# Nanobody mutations against an ArsR family regulator

The target is an ArsR family transcriptional regulator from Sulfolobaceae.

Target sequence: MSDDLKKIIELLNNPVLSNSSRLGILISLYILGKTTFAELQKSTEIPKSSLHMHLQILEENGLVTVKKIPTLSGPRTIVQITEKGVEEIKKYINVIRDIKI

Starting nanobody, numbered sequentially along the chain: QVQLVEYGGGSVQAGGYLRLSCVASGSTSGIIVTGWYRQAPGKERELVASITSLGDTRYADSVKGRFTISRDNAKNTVYLQMNSLKPEDTAVYYCAANKISDVGRTYWGQGTQVTVSS

All structures and binding changes here are computed, and none has been measured in the lab.

## The CDR2 and CDR3 contacts

What does T52V + I100V do to the starting binder?

Prediction: It weakens binding sharply. Originally, T52 in CDR2 grazes target R76, and I100 in CDR3 rests against target K34, T35 and I78. The mutations remove a hydroxyl and shorten a hydrophobic side chain. The mutant cannot be placed reliably on the target, and the effects of the two changes cannot be separated.

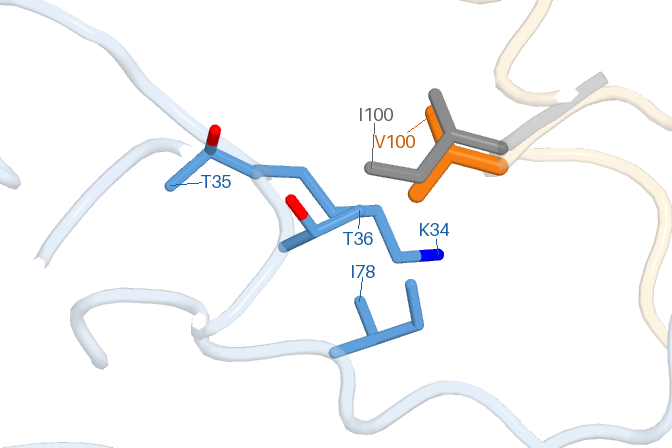
I100V beside target K34, T35, T36 and I78, with the old side chain gray, the new one orange and target residues blue. Here and below, any dashes link polar atoms that lie close in one sampled model; some don't hold up in repeat predictions, and the text doesn't count them.

How does L54P + I100V compare with the starting design?

Prediction: It ranks lower. In CDR2, proline keeps leucine's contacts with target helix residues A38 and E39, and V100 keeps isoleucine's partners. Binder Y37 gains a hydrogen bond to the target L72 backbone, but binder N98 stops packing against that residue. The smaller side chains may fill the interface less well, or proline may strain the loop.

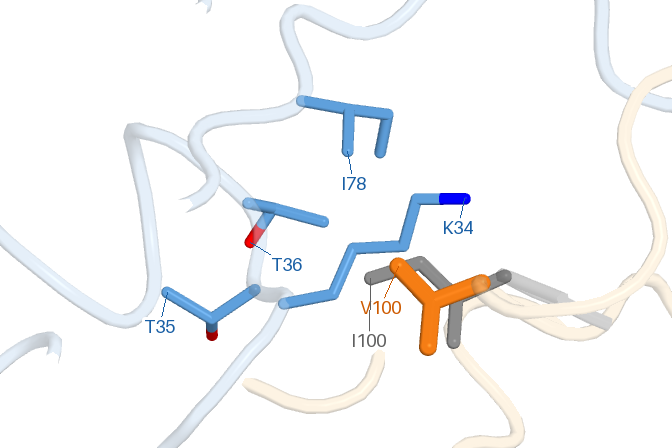
I100V with target K34, T35, T36 and I78.

What happens with N98Q in CDR3?

Prediction: The calculation disfavors it. Like asparagine, glutamine lies against target loop residues T71 and L72 and hydrogen-bonds to the L72 backbone. Binder R58 even adds contact with target S73. These contacts do not explain the decline, though the longer, more flexible side chain may be harder to hold in place.

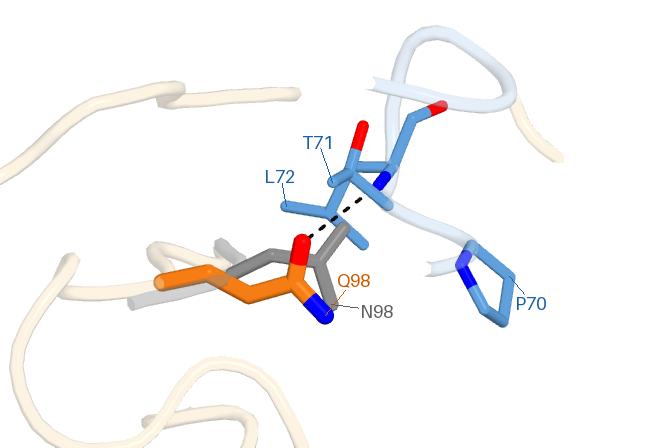
N98Q next to target P70, T71 and L72.

How does V103L, further along CDR3, fare?

Prediction: The ranking is essentially unchanged. Valine contacts target strand residue I69, and the longer leucine reaches I78 as well. Both side chains suit this hydrophobic patch, but the extra reach brings no computed advantage, so the starting design remains the running best.

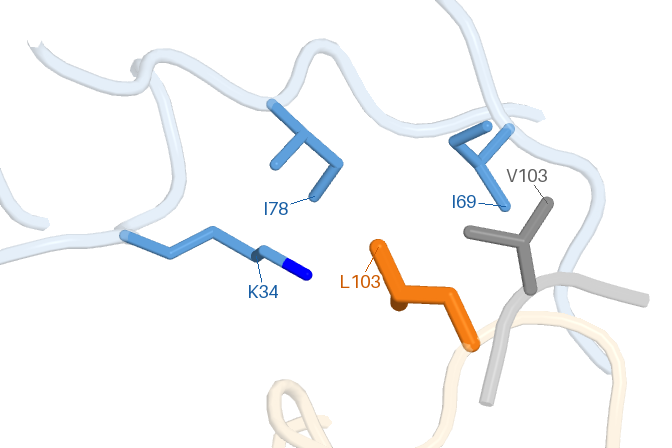
V103L near target K34, I69 and I78.

What is the effect of G104W at the next position?

Prediction: This mutant ranks far lower. Binder G104 makes only glancing contact with target P70, and with tryptophan there the calculation finds no convincing arrangement of the complex. The large ring system may need more room than this part of CDR3 can offer.

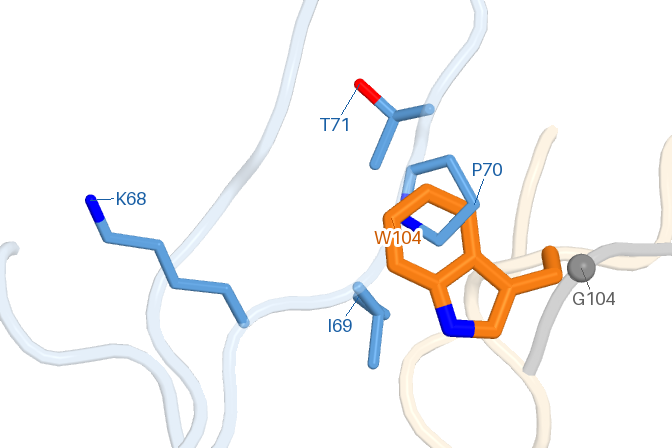
G104W laid onto the earlier design's pose, with target K68, I69, P70 and T71.

## CDR2 along the target's helix and loop

What follows from L54I + R58K?

Prediction: The pair strengthens binding and becomes the running best. Binder I54 keeps leucine's contacts with target A38 and E39 and adds K42. Binder K58 preserves arginine's hydrogen bond to the target S73 backbone, although its positive charge lies near that of target R76. A better fit against the helix is plausible, but neither mutation is tested alone.

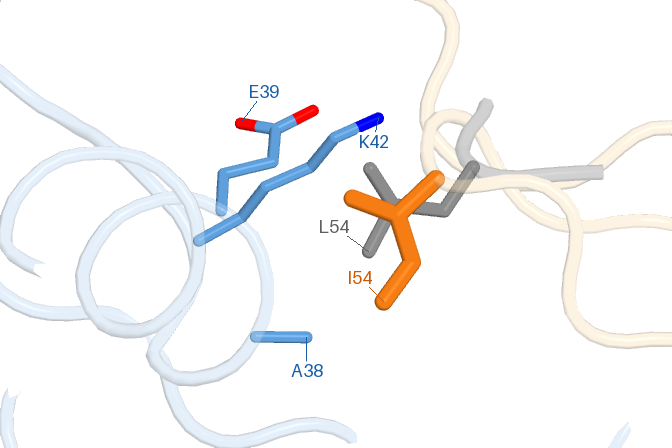
L54I against target A38, E39 and K42.

With L54I + R58K carried forward, what does S50L do?

Prediction: Binding weakens greatly. In CDR2, S50 only brushes target L72 and S73, whereas leucine presses against both. Binder T106 also gains contact with target L72, while binder V33 loses target T71. Despite the added packing, leucine may crowd the target loop, and it lacks serine's ability to hydrogen-bond.

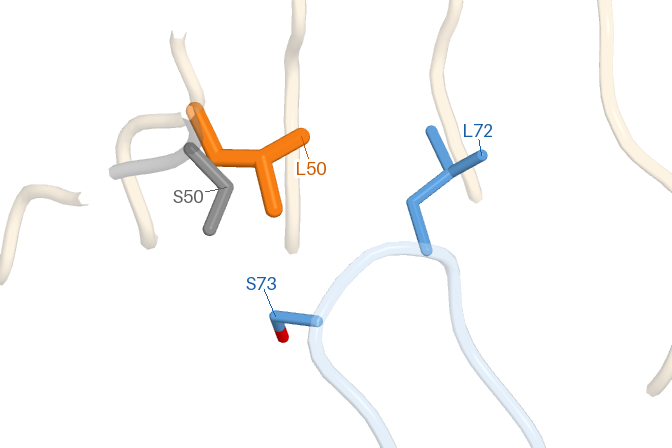
S50L beside target L72 and S73.

## CDR1 and CDR3 around target L72 and the strands

How does the running best respond to T34D + I100Y?

Prediction: It drops far down the ranking, with no dependable binding geometry. Before mutation, T34 in CDR1 lightly contacts target L72, and binder I100 sits against target K34, T35 and I78. A charge near the hydrophobic leucine could be costly, as could a bulky ring against the strands. Either or both may be responsible.

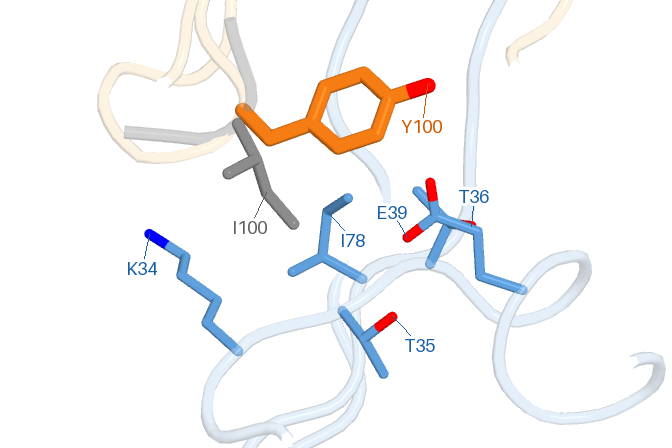
I100Y laid onto the earlier design's pose, with target K34, T35, T36, E39 and I78.

What about G35N + S50D?

Prediction: The calculation strongly disfavors this pair and cannot settle on a complex. G35 in CDR1 and S50 in CDR2 both skim target L72, and S50 also skims target S73. Larger polar side chains, one of them charged, may intrude on the space this loop occupies, though their separate effects are unknown.

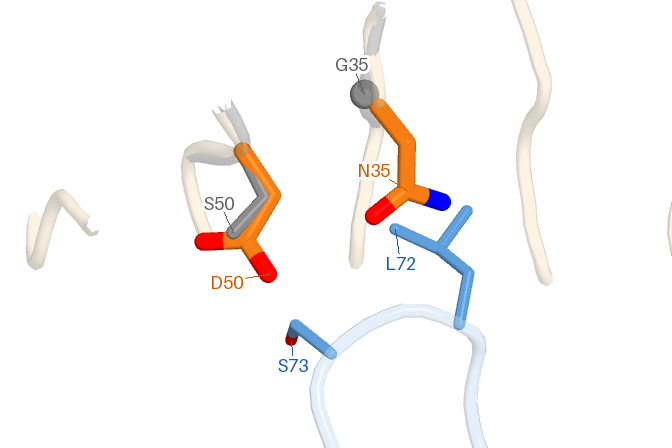
S50D + G35N laid onto the earlier design's pose, near target L72 and S73.

Where does N98W rank?

Prediction: It falls far below the running best. Binder N98 combines packing against target T71 and L72 with a hydrogen bond to the L72 backbone, while the tryptophan mutant has no trustworthy placement. Together with N98Q, this suggests that the site suits a short amide better than a larger side chain.

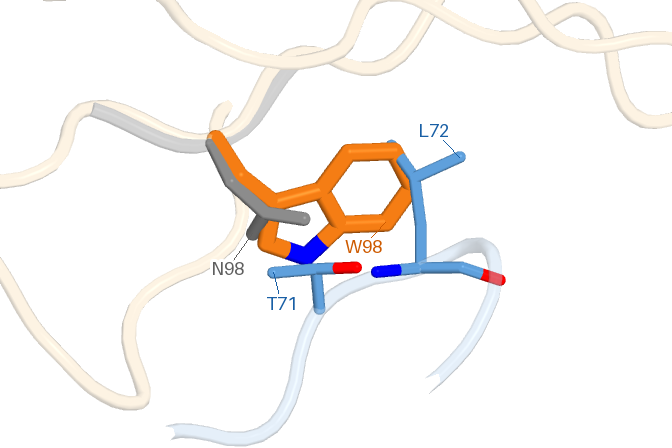
N98W laid onto the earlier design's pose, beside target T71 and L72.

What does the neighboring mutation A97V do?

Prediction: It makes no appreciable difference and is not carried forward. Alanine and valine both have only marginal contact with target L72. Elsewhere, binder V103 gains target I78 and binder V33 loses target T71. The added bulk seems to be tolerated without being put to use.

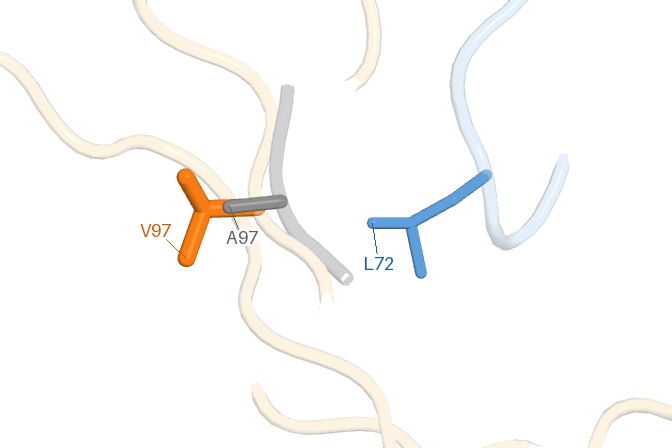
A97V near target L72.

## CDR3 against the target's strands

How is I100V + G104L ranked?

Prediction: It is heavily disfavored. Binder V100 retains the contacts with target K34, T35 and I78. Binder L104 lies firmly against target I69 and P70, where glycine only grazed P70. Again binder V103 gains target I78 and binder V33 loses target T71. Leucine may be too large here, but every mutant containing I100V has ranked lower, so the cause is uncertain.

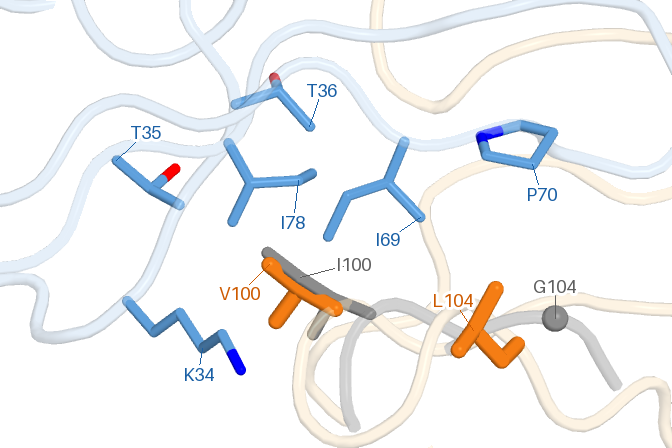
I100V + G104L among target K34, T35, T36, I69, P70 and I78.

What happens with G104V alone?

Prediction: It strengthens binding, and this mutant becomes the running best. Binder V104 touches target I69 and P70 only lightly. Elsewhere, binder S50 gains a hydrogen bond to target S73 and binder V103 reaches target I78, while binder V33 loses target T71. Valine may steady CDR3 better than flexible glycine, without the crowding suspected for leucine and tryptophan.

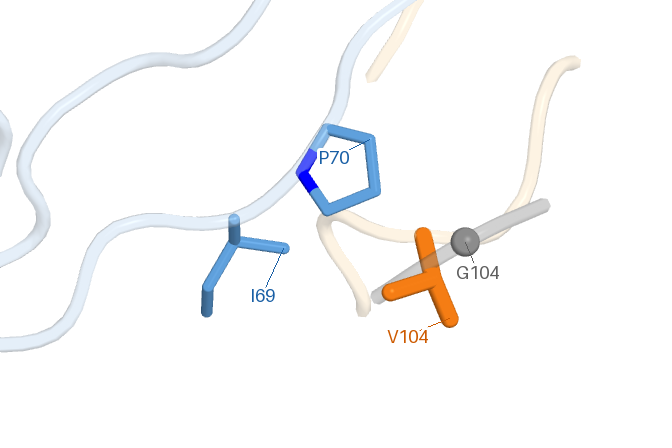
G104V next to target I69 and P70.

## Hydrogen bonds at target S73, L72 and K34

With G104V now included, what does S50Q do?

Prediction: It weakens binding substantially. In the running best, binder S50 hydrogen-bonds to target S73, but the glutamine mutant cannot be positioned with any certainty. Glutamine can also form hydrogen bonds, so its greater length is a likely problem, in keeping with the result for leucine.

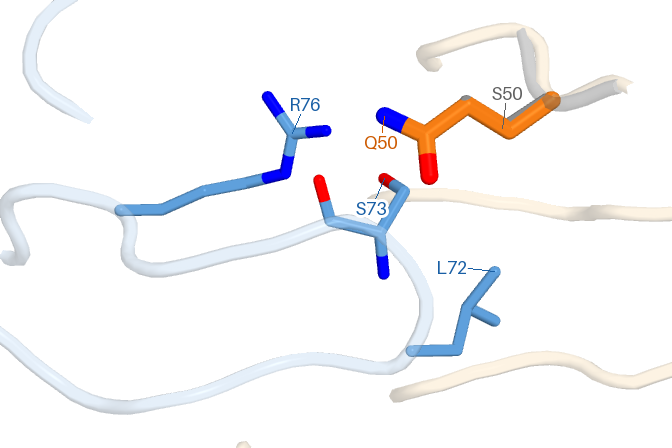
S50Q laid onto the earlier design's pose, with target L72, S73 and R76.

How does S50N + T106S fare?

Prediction: It ranks much lower and yields no reliable complex. The mutations replace the binder serine that bonds to target S73 and trim a CDR3 threonine that grazes target L72. The result fits a need for a very small residue at binder position 50, although T106S may contribute.

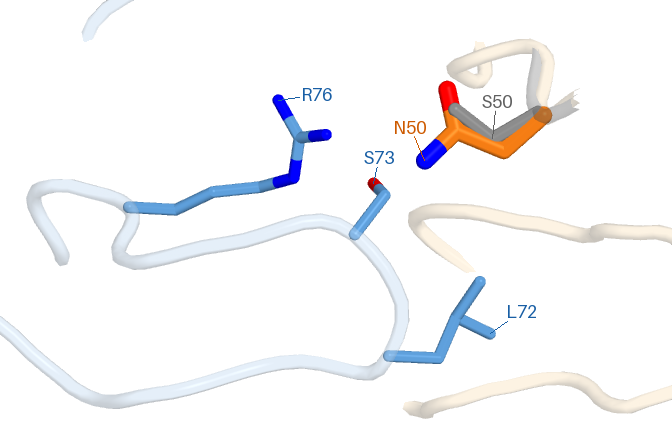
S50N laid onto the earlier design's pose, near target L72, S73 and R76.

What is the outcome of I54V + N98D?

Prediction: The calculation disfavors it by a wide margin. Binder V54 still meets target A38, E39 and K42, and binder D98 keeps asparagine's packing and its hydrogen bond to the target L72 backbone. The backbones of binder S101 and D102 gain hydrogen bonds to target K34, and binder T106 settles against target L72.

However, binder V33 loses target L72, binder L47 loses target S73, and the hydrogen bond from binder S50 disappears. A looser hold on the target loop may outweigh the gains, perhaps because of the new charge, but neither mutation is isolated.

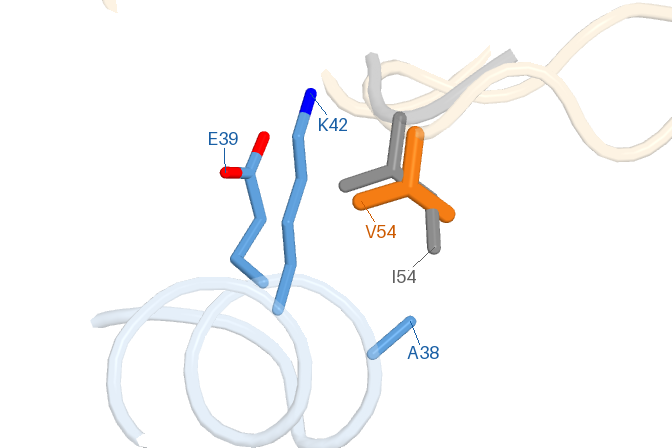
I54V against target A38, E39 and K42.

What does I100F do to the running best?

Prediction: Binding weakens markedly. Binder I100 nestles against target K34, T35 and I78, and its backbone hydrogen-bonds to K34. With phenylalanine, no credible bound arrangement emerges. Both residues are hydrophobic, so shape is the likelier cause, which also fits the result for the mutant containing I100Y.

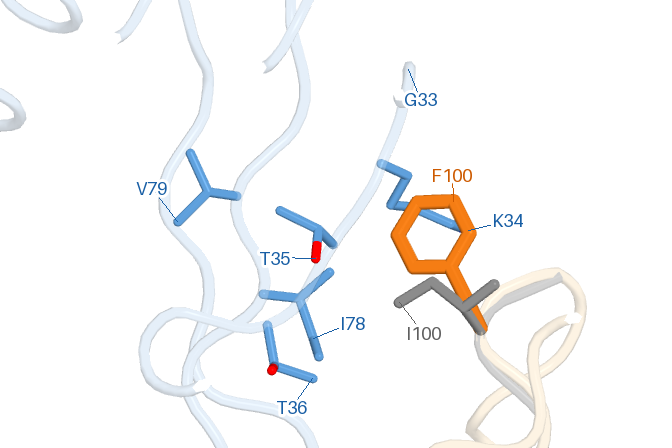
I100F laid onto the earlier design's pose, with target G33, K34, T35, T36, I78 and V79.

## What this target wants from a binder

The best design overall carries L54I + R58K + G104V. It ranks far above the starting design, and its interface is predicted with moderate confidence.

Final sequence: QVQLVEYGGGSVQAGGYLRLSCVASGSTSGIIVTGWYRQAPGKERELVASITSIGDTKYADSVKGRFTISRDNAKNTVYLQMNSLKPEDTAVYYCAANKISDVVRTYWGQGTQVTVSS

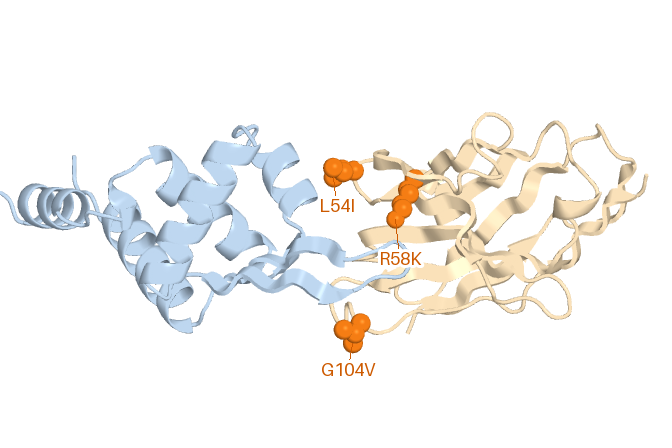
The whole final complex, with the target pale blue, the binder pale orange and the side chains that differ from the start as orange spheres.

The predictions favor a close fit around the target's T71, L72 and S73 loop. Binder V33, Y37 and N98 surround L72, with Y37 and N98 also hydrogen-bonding to its backbone. Binder L47 lies against S73, while S50 and K58 form hydrogen bonds to it. Small polar side chains are preferred at binder positions 50 and 98, where every mutant that replaces the serine or asparagine ranks lower.

On the target's strands, the predictions favor branched hydrophobic side chains. Binder I100 covers K34, T35 and I78, and binder V103 covers I69 and I78, with leucine about as good at 103. Valine is preferred at binder position 104, even though its direct contact is light. Binder I32 adds contact with target T36.

At the target's helix, binder S53 hydrogen-bonds to E39 and binder I54 spans A38, E39 and K42. The support for isoleucine here comes jointly with that for lysine at binder position 58.

The calculations argue against aromatic rings at binder positions 98, 100 and 104, and against anything larger than serine at 50. Mutants that place aspartate near target L72 or shorten binder I100 are also disfavored, though always alongside another mutation. Added contacts alone do not ensure a higher ranking: the predictions favor modest changes in shape that preserve the hydrogen bonds to the target loop.